Q: The target is the MsrB domain of mouse mitochondrial methionine-R-sulfoxide reductase B3: QQELRKRLTPLQYHVTQEKGTESAFEGEYTHHKDPGIYKCVVCGTPLFKSETKFDSGSGWPAFHDVISSEAIEFTDDFSYGMHRVETSCSQCGAHLGHIFDDGPRPTGKRYCINSASLSFTPA

The starting antibody Fv is: VH: EVQLVQSGAEVKKPGSSVKVSCKASGYDFIFYKMHWVRQAPGQGLEWIGEIEPYYGRTNYNQKFKDRATLTVDKSTSTAYMELSSLRSEDTAVYYCARDHGLIDIPALLDIWGQGTLVTVSS VL: DIQMTQSPSSVSASVGDRVTITCKASQGISNLLAWYQQKPGKSPKLLIYAGGNRASGVPSRFSDSGSGTDFTLTISSLQPEDFATYFCQQAKTERVTFGGGTKVEIK

The two are predicted to dock like this:
């Protein structure tokens, strides 16, 4: 916990450890298009391939599929009077964002993810 | 208890400037955008702009781009809106409002300050 | 910018009446709309957002419907504390725009 505060930026800590949300359109990866792998910023677990990234227009990075079925844990989220599904890193529990059913083919899913939860390894 | 407390009413002459403060408490100020909205007497709500305190980035309504300046003081958790070259039509109540910060909802104003009346008269 | 057209501009109603307020966006905003209540002399208060989600403490007589461009706020049985001005706001983009407001007055 205190080691994470030293290693992570305040925004990364707020998002990953306190279930915070970065501001719309402010994230490093919102418009990022380089080929490669997006990983959990906390533990380095691979989460998304660049090939699954798409422009959602939402103000946050969006992916239509996860790199493997084991990478992300899903939790019902009833906060703010809404029903949403939280996505978190299965290895370390870092909050990533939420998943929605309005995504493109082939999955129909939209993983709406905070840039502050991600690091990127170029191909 | 999340609160936004604004500075008191101001009476200004045309051509001068006003700077309204908005002090936040009860939450971590740097992680939530602050919006500024005004309401002329008997009129609707008009968005002035927003500031994101963590990076200091601003986004303005084009109408106010040349006259409005949004700033923050992170150490006091205070947002400021300055409007220059005041005219009589700038007479309004000026509100600060916190962006909720929900993913997938870019702008949702969940907590509002009490408002600051700015009267511009000769 | 997305234009928000709100109607009617005012409505006279009695306690117990059903009141309906409409809001139209100039382009699709999916369900990303918010409704605010403003009582005389007070700041706006968030009521409903993003497809029927009531803010904390908002009574169930307030509901909304719609998606895309056409949205409706309904007050199913008007109470004395509901006489206020109501605003819609598109929440799709960072460049906030409001409807012109609907004043609900006692008949």
């Amino acid at each position: 916990q205190q080691e994470l505060r030293k290693r992570l930026t305040p925004l990364q800590y707020h998002v990953t450890q306190e279930k915070g949300t970065e501001s719309a359109f402010e994230g490093e990866y919102t418009h990022h298009k380089d080929p490669g792998i997006y990983k959990c910023v906390v533990c380095g677990t691979p989460l998304f391939k660049s090939e699954t990234k798409f422009d959602s227009g939402s103000g946050w990075p969006a992916f239509h599929d996860v790199i493997s079925s084991e990478a992300i844990e899903f939790t019902d989220d009833f906060s703010y009077g809404m029903h949403r599904v939280e996505t978190s890193c299965s290895q370390c529990g870092a909050h990533l964002g939420h998943i929605f059913d309005d995504g493109p083919r082939p999955t129909g899913k939209r993983y709406c993810i905070n840039s502050a939860s991600l690091s990127f390894t170029p191909a | 208890e999340v609160q936004l407390v604004q500075s008191g009413a101001e009476v200004k002459k045309p051509g001068s400037s006003v700077k309204v403060s908005c002090k936040a408490s009860g939450y971590d100020f740097i992680f939530y955008k602050m919006h500024w909205v005004r309401q002329a007497p008997g009129q609707g709500l008009e968005w002035i702009g927003e500031i994101e305190p963590y990076y200091g980035r601003t986004n303005y309504n084009q109408k106010f781009k040349d006259r409005a300046t949004l700033t923050v003081d992170k150490s006091t958790s205070t947002a400021y809106m300055e409007l220059s070259s005041l005219r009589s039509e700038d007479t309004a109540v000026y509100y600060c409002a916190r962006d909720h910060g929900l993913i997938d909802i870019p702008a949702l104003l969940d907590i509002w300050g009490q408002g600051t009346l700015v009267t511009v008269s000769s | 910018d997305i234009q928000m057209t709100q109607s009617p501009s005012s409505v006279s109603a009695s306690v117990g009446d059903r009141v309906t307020i409409t809001c139209k966006a100039s382009q699709g905003i999916s369900n990303l709309l918010a409704w605010y209540q403003q009582k005389p002399g007070k700041s706006p208060k968030l009521l409903i957002y993003a497809g029927g989600n009531r803010a904390s403490g908002v009574p169930s007589r307030f509901s909304d419907s719609g998606s895309g461009t056409d949205f409706t706020l309904t007050i199913s049985s008007l109470q004395p504390e509901d006489f206020a001005t109501y605003f819609c706001q598109q929440a799709k983009t960072e460049r906030v725009t409001f409807g012109g407001g609907t004043k609900v007055e006692i008949k």

A: All structures and binding effects described here are predicted by a model, not measured in a laboratory.

Q: Numbering each chain sequentially, with HC for heavy and LC for light, what does HC I103F in CDR-H3 do?

A: It ranks far lower than the start. HC Ile103 nestles against target Thr21, Trp60, His98, Cys112 and Ile113. Phenylalanine also reaches target Gly97 and Asn114, but HC Gly101 loses its hydrogen bond to target Thr21, and HC Pro106 leaves target Trp60. The larger ring may displace the loop.

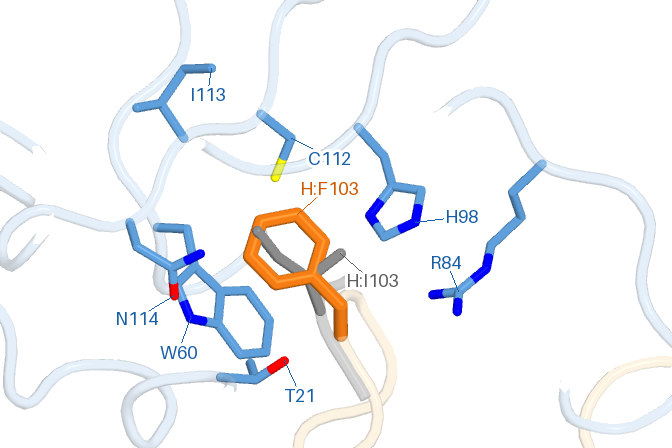
HC I103F, old side chain gray and new orange, with target residues including Thr21, Trp60 and His98 in blue. Only one of the repeated predictions is pictured each time, with dashes for its possible hydrogen bonds; the description keeps to bonds found in a majority of the models.

Q: How about HC R57K in CDR-H2?

A: This candidate is inferior by the score. Lysine keeps arginine's packing and salt bridge with target Glu26, so the cost may lie elsewhere: HC Tyr55 slips off target Leu11, and HC Gly101 again loses its hydrogen bond.

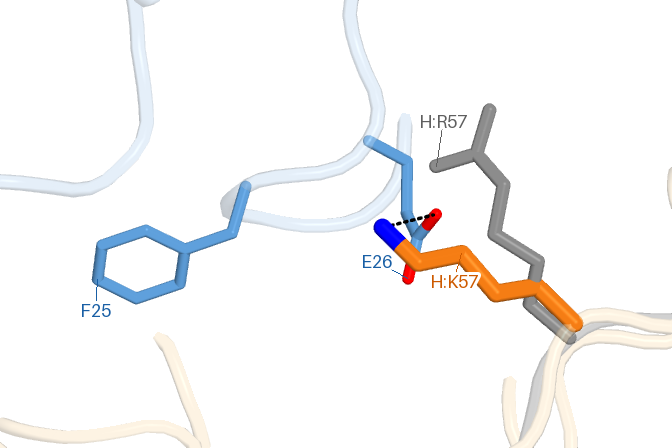
HC R57K beside target Phe25 and Glu26.

Q: And HC F31Q in CDR-H1?

A: It is computed to be strongly unfavorable. HC Phe31 lies against Pro10, Leu11 and His14 on a target helix. With glutamine, the model cannot place the antibody reliably, which suggests that this largely nonpolar contact is an anchor.

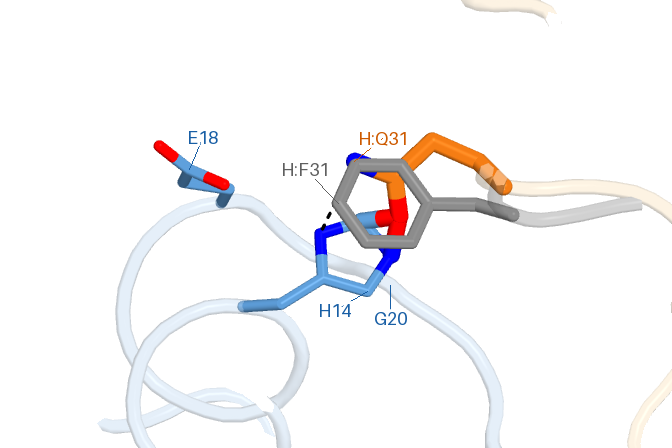
HC F31Q, with the old binder laid onto the new pose, near target His14, Glu18 and Gly20.

Q: What happens with HC I103P?

A: It ranks far lower. Of isoleucine's target partners, proline keeps only Thr21. Its compact ring probably cannot reach into the site, and it may also constrain the loop backbone.

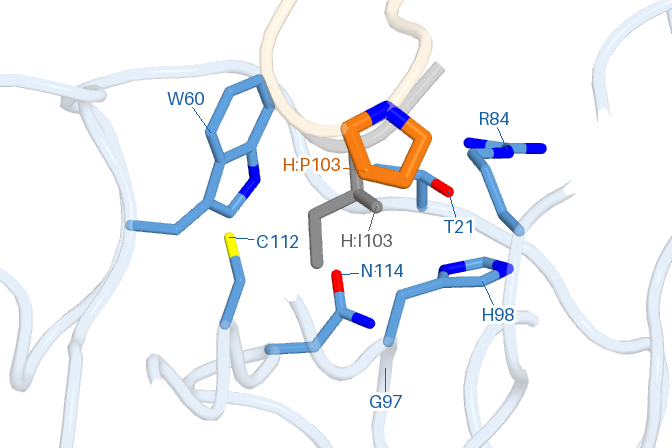
HC I103P with target Thr21, Trp60, His98 and Cys112.

Q: What about HC G101N in CDR-H3?

A: It ranks slightly higher and becomes the working design. Glycine's backbone hydrogen bond to target Thr21 gives way to packing and a hydrogen bond with target Ser23. A small amide plausibly suits this polar target loop.

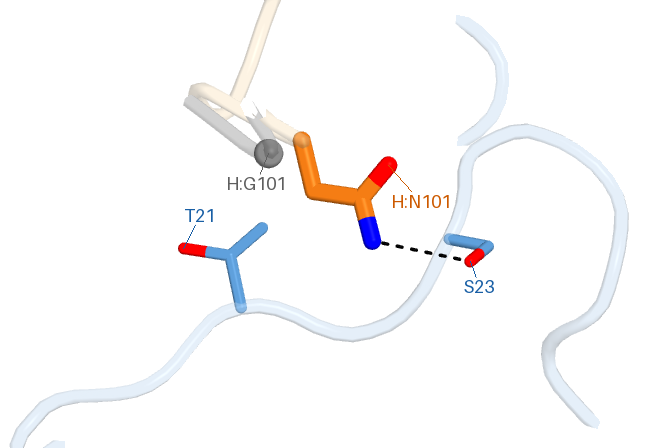
HC G101N beside target Thr21 and Ser23.

Q: How does HC I105W, in the same loop, fare?

A: The score puts it below the working design. Isoleucine only grazes target Trp60, and so does tryptophan. Nearby contacts shift, with HC Ile103 losing target Ile113, so the bulk may disturb the loop without adding packing of its own.

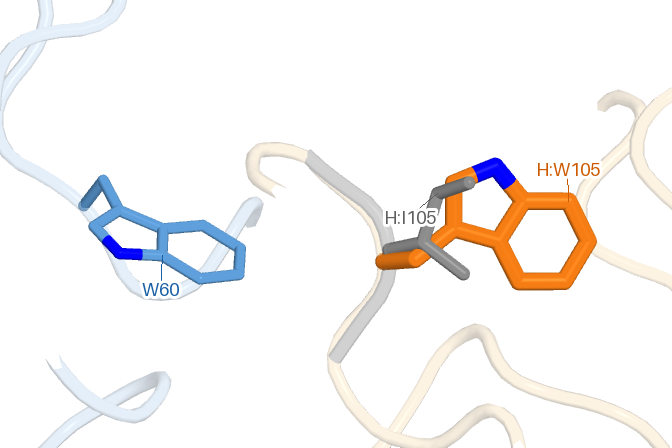
HC I105W near target Trp60.

Q: What if HC R57K, HC I103Q and LC E94M come together?

A: That candidate is slightly inferior by the score. HC Lys57 keeps the salt bridge to target Glu26 but loses the bond to its backbone, while LC Met94 in CDR-L3 rests on target Phe25 as glutamate does. HC Gln103 trades some packing for hydrogen bonds to target Arg84, His98 and Cys112. The site may tolerate a flexible polar residue, but the individual effects cannot be separated.

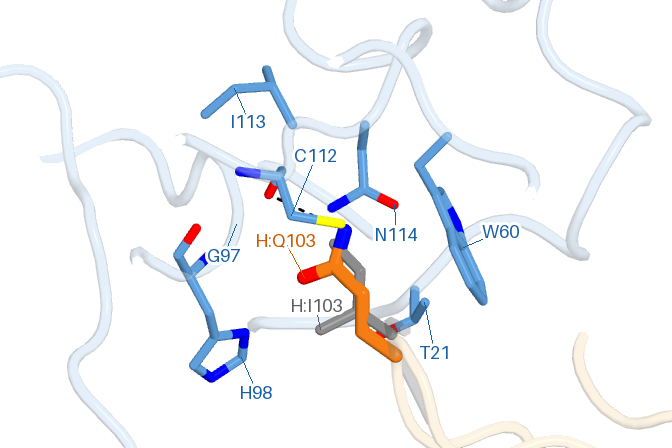
HC I103Q among target Thr21, Trp60, His98 and Cys112.

Q: What does HC K33L in CDR-H1 do?

A: It is computed to be unfavorable. Lysine touches target Ser23 and Glu26 and donates a hydrogen bond to the backbone of target Ala24. Leucine keeps only the Ser23 contact, and HC Asn101 loses its bond to that serine. A nonpolar side chain seems poorly matched to these surroundings.

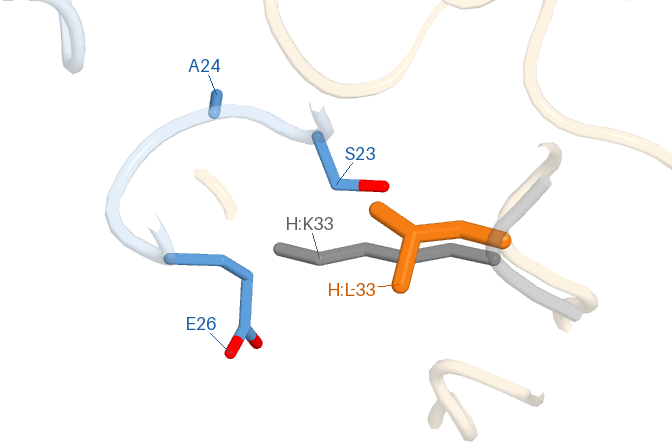
HC K33L with target Ser23, Ala24 and Glu26.

Q: And HC R57N?

A: It ranks about level, so arginine stays. Asparagine replaces arginine's salt bridge, packing and backbone bond at target Glu26 with a hydrogen bond. Since lysine fares worse despite its charge, positive charge alone does not appear to decide this position.

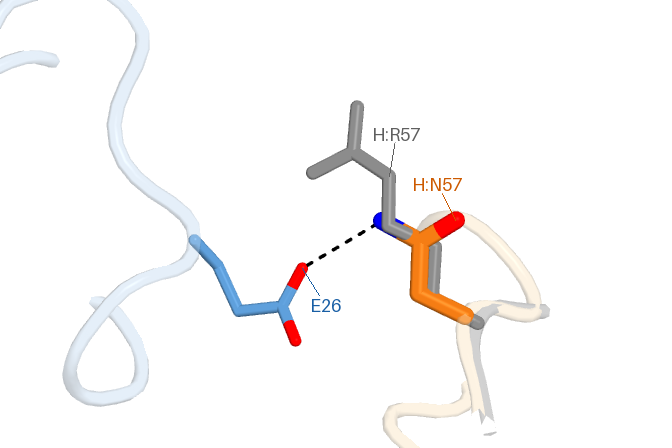
HC R57N beside target Glu26.

Q: How does the combination of HC F29I, E52S and L102I compare?

A: It is superior by the score, and all three substitutions enter the working design. In CDR-H2, HC Glu52 sits close to the likewise negative target Glu26, whereas serine hydrogen-bonds to it. HC residue 29 in CDR-H1 has no lasting target contact either way, and HC residue 102 in CDR-H3 stays against target Tyr80. Relief of charge repulsion is a plausible reason, though this candidate does not isolate it.

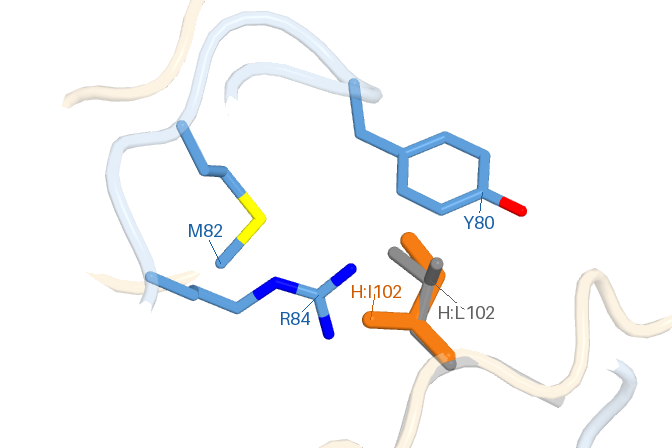
HC L102I with target Tyr80, Met82 and Arg84.

Q: What about HC D110A in CDR-H3?

A: It ranks higher and is carried forward. Neither side chain steadily touches the target, so the effect is presumably indirect, perhaps through loop shape. HC Arg57 gains packing on target Phe25 and HC Asn101 gains a bond to the backbone of target Thr21, while HC Lys33 loses its bond to target Ala24.

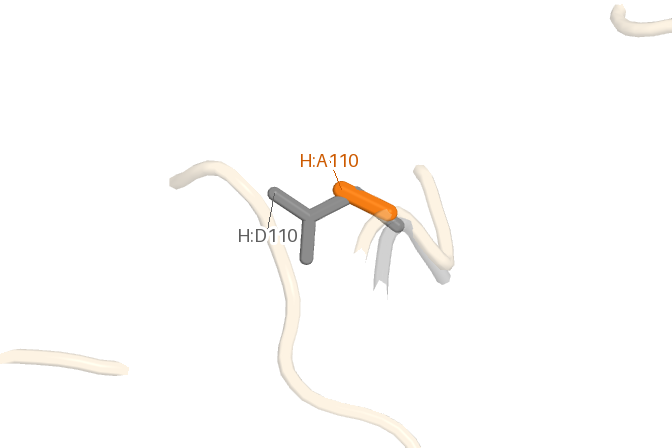
HC D110A, with no target residue close enough to be drawn.

Q: What comes of HC D28N in CDR-H1?

A: The ranking is essentially unchanged, and the substitution is not kept. Neither aspartate nor asparagine holds a target contact here, and the gains and losses elsewhere may cancel.

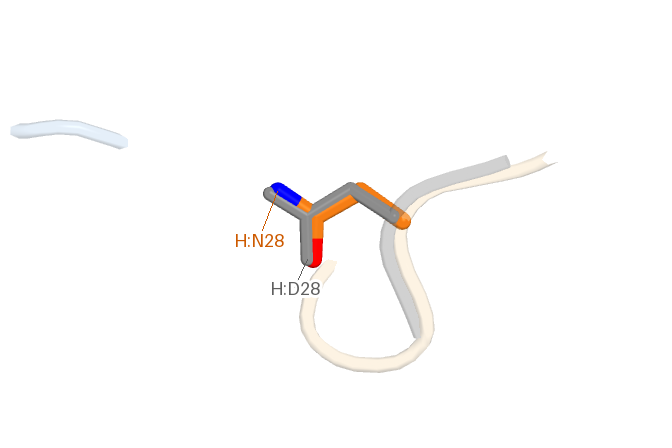
HC D28N, with no target residue within drawing range.

Q: And HC I102Y?

A: It is far inferior by the score. Tyrosine keeps isoleucine's contact with target Tyr80 and adds target Met82, but HC His100 comes off Tyr80 and the HC Asn101 backbone loses its bond to target Thr21. The ring may gain its contact by unsettling its neighbors.

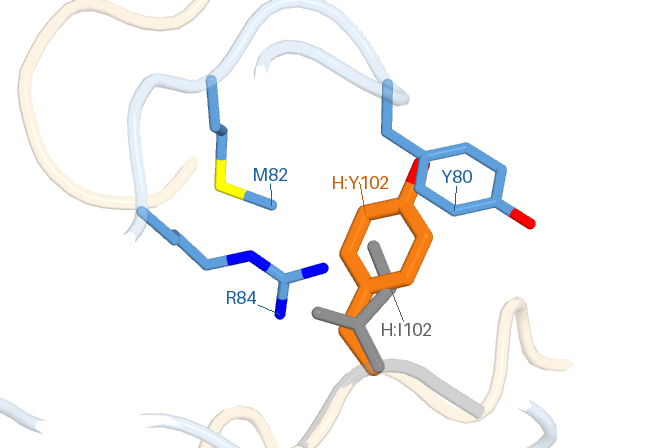
HC I102Y against target Tyr80, Met82 and Arg84.

Q: What if HC I29F and N101G restore the starting residues, alongside HC I102H?

A: The set is computed to be strongly unfavorable. HC His102 extends beyond target Tyr80 to Met82 and Arg84, hydrogen-bonding to the latter. HC Gly101 lacks asparagine's bonds to target Thr21 and Ser23, and HC residue 29 still has no stable contact. Both the lost bonds and the ring at HC position 102 could contribute.

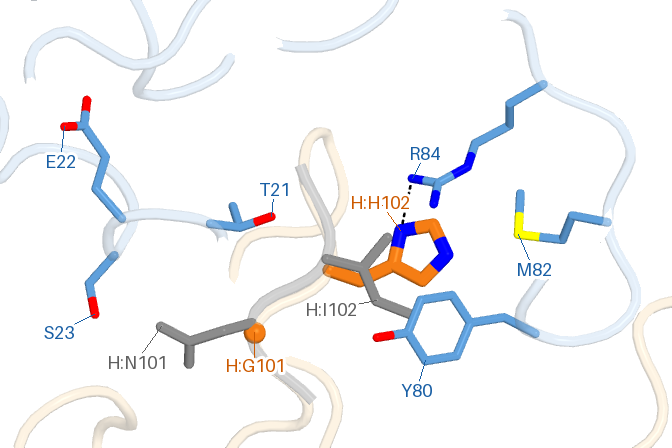
HC I102H and N101G with target Thr21, Ser23, Tyr80, Met82 and Arg84.

Q: How do HC S52Y, I102Y and P106Q fare together?

A: They rank far lower. HC Tyr52 replaces serine's hydrogen bonds to target Ser23 and Glu26 with packing. In CDR-H3, HC Gln106 keeps proline's target partners Phe25 and Trp60 and adds Ala24 and Ser58, while HC Tyr102 stays on target Tyr80. Because HC I102Y is very costly alone, the other two are hard to judge.

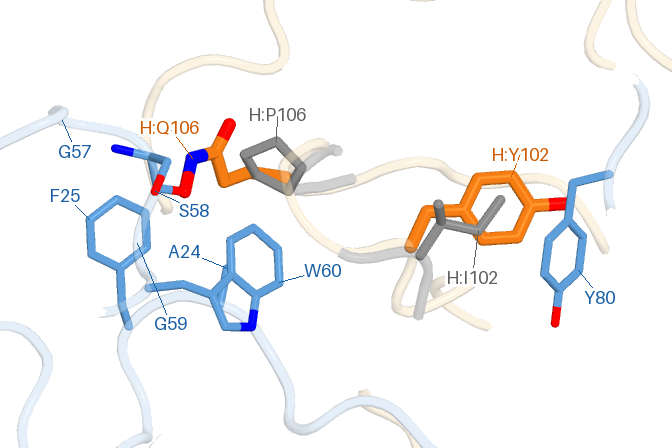
HC P106Q and I102Y with target Ala24, Phe25, Ser58, Trp60 and Tyr80.

Q: What about HC I105G and P106F with LC E94M?

A: This candidate falls far below the working design. Beforehand, HC Ile105 brushes target Trp60 and Met82, HC Pro106 sits on target Phe25 and Trp60, and LC Glu94 touches that same Phe25. Afterward, no dependable binding arrangement emerges, so contacts cannot explain the result. Adding glycine while removing proline may loosen CDR-H3.

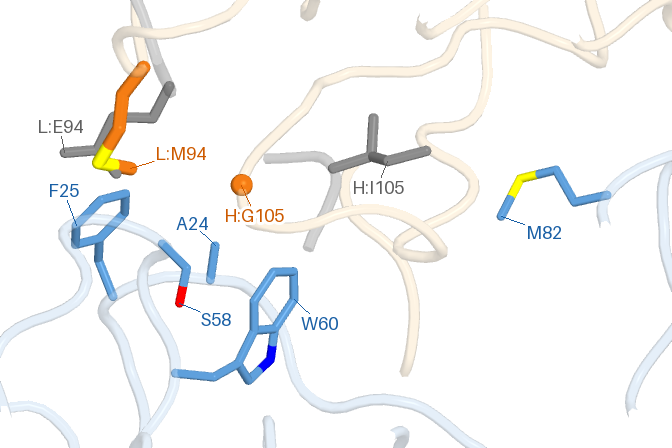
HC I105G and LC E94M with target Phe25, Trp60 and Met82.

Q: And returning to leucine with HC I102L?

A: It scores about the same, so isoleucine stays. Both lie against target Tyr80. This suggests that the earlier three-substitution gain owes more to HC E52S or F29I than to HC L102I.

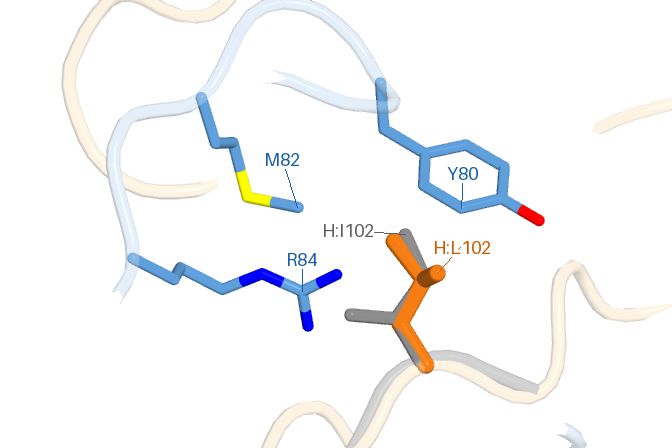
HC I102L beside target Tyr80, Met82 and Arg84.

Q: Which design ranks highest overall?

A: The one carrying HC F29I, E52S, G101N, L102I and D110A. It ranks far higher than the start and has a confidently predicted interface: VH: EVQLVQSGAEVKKPGSSVKVSCKASGYDIIFYKMHWVRQAPGQGLEWIGEISPYYGRTNYNQKFKDRATLTVDKSTSTAYMELSSLRSEDTAVYYCARDHNIIDIPALLAIWGQGTLVTVSS VL: DIQMTQSPSSVSASVGDRVTITCKASQGISNLLAWYQQKPGKSPKLLIYAGGNRASGVPSRFSDSGSGTDFTLTISSLQPEDFATYFCQQAKTERVTFGGGTKVEIK

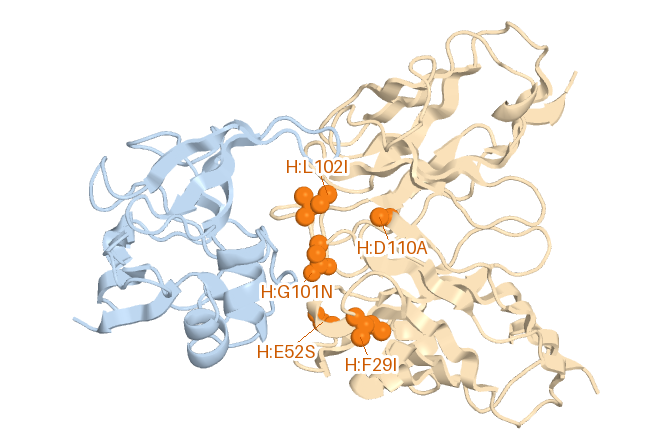
The whole final complex, target pale blue and binder pale orange, with side chains that differ from the start as orange spheres.

Q: What does this target want from a binder?

A: The predictions favor an aromatic HC Phe31 on the target helix at Pro10, Leu11 and His14, and a medium-sized HC Ile103 in the site around target Trp60, His98 and Cys112. Against target Tyr80, leucine or isoleucine suits HC position 102. Along the target loop from Thr21 to Glu26, they favor hydrogen-bonding side chains: HC Lys33, HC Asn101, arginine or asparagine at HC position 57, and probably a neutral HC Ser52. Away from direct contact, alanine is preferred to aspartate at HC position 110.

The modelled interface also retains HC Tyr54 and Tyr55 on target Leu11, the HC Asp104 salt bridge to target Arg110, HC Pro106 on target Phe25 and Trp60, and LC Tyr49 and Asn53 on target Met82, though no candidate changes these alone.

The predictions argue against glutamine at HC 31, leucine at HC 33, lysine at HC 57, proline at HC 103, and bulky aromatic rings at HC 102, 103 or 105, where even an added contact can come at the expense of neighboring ones.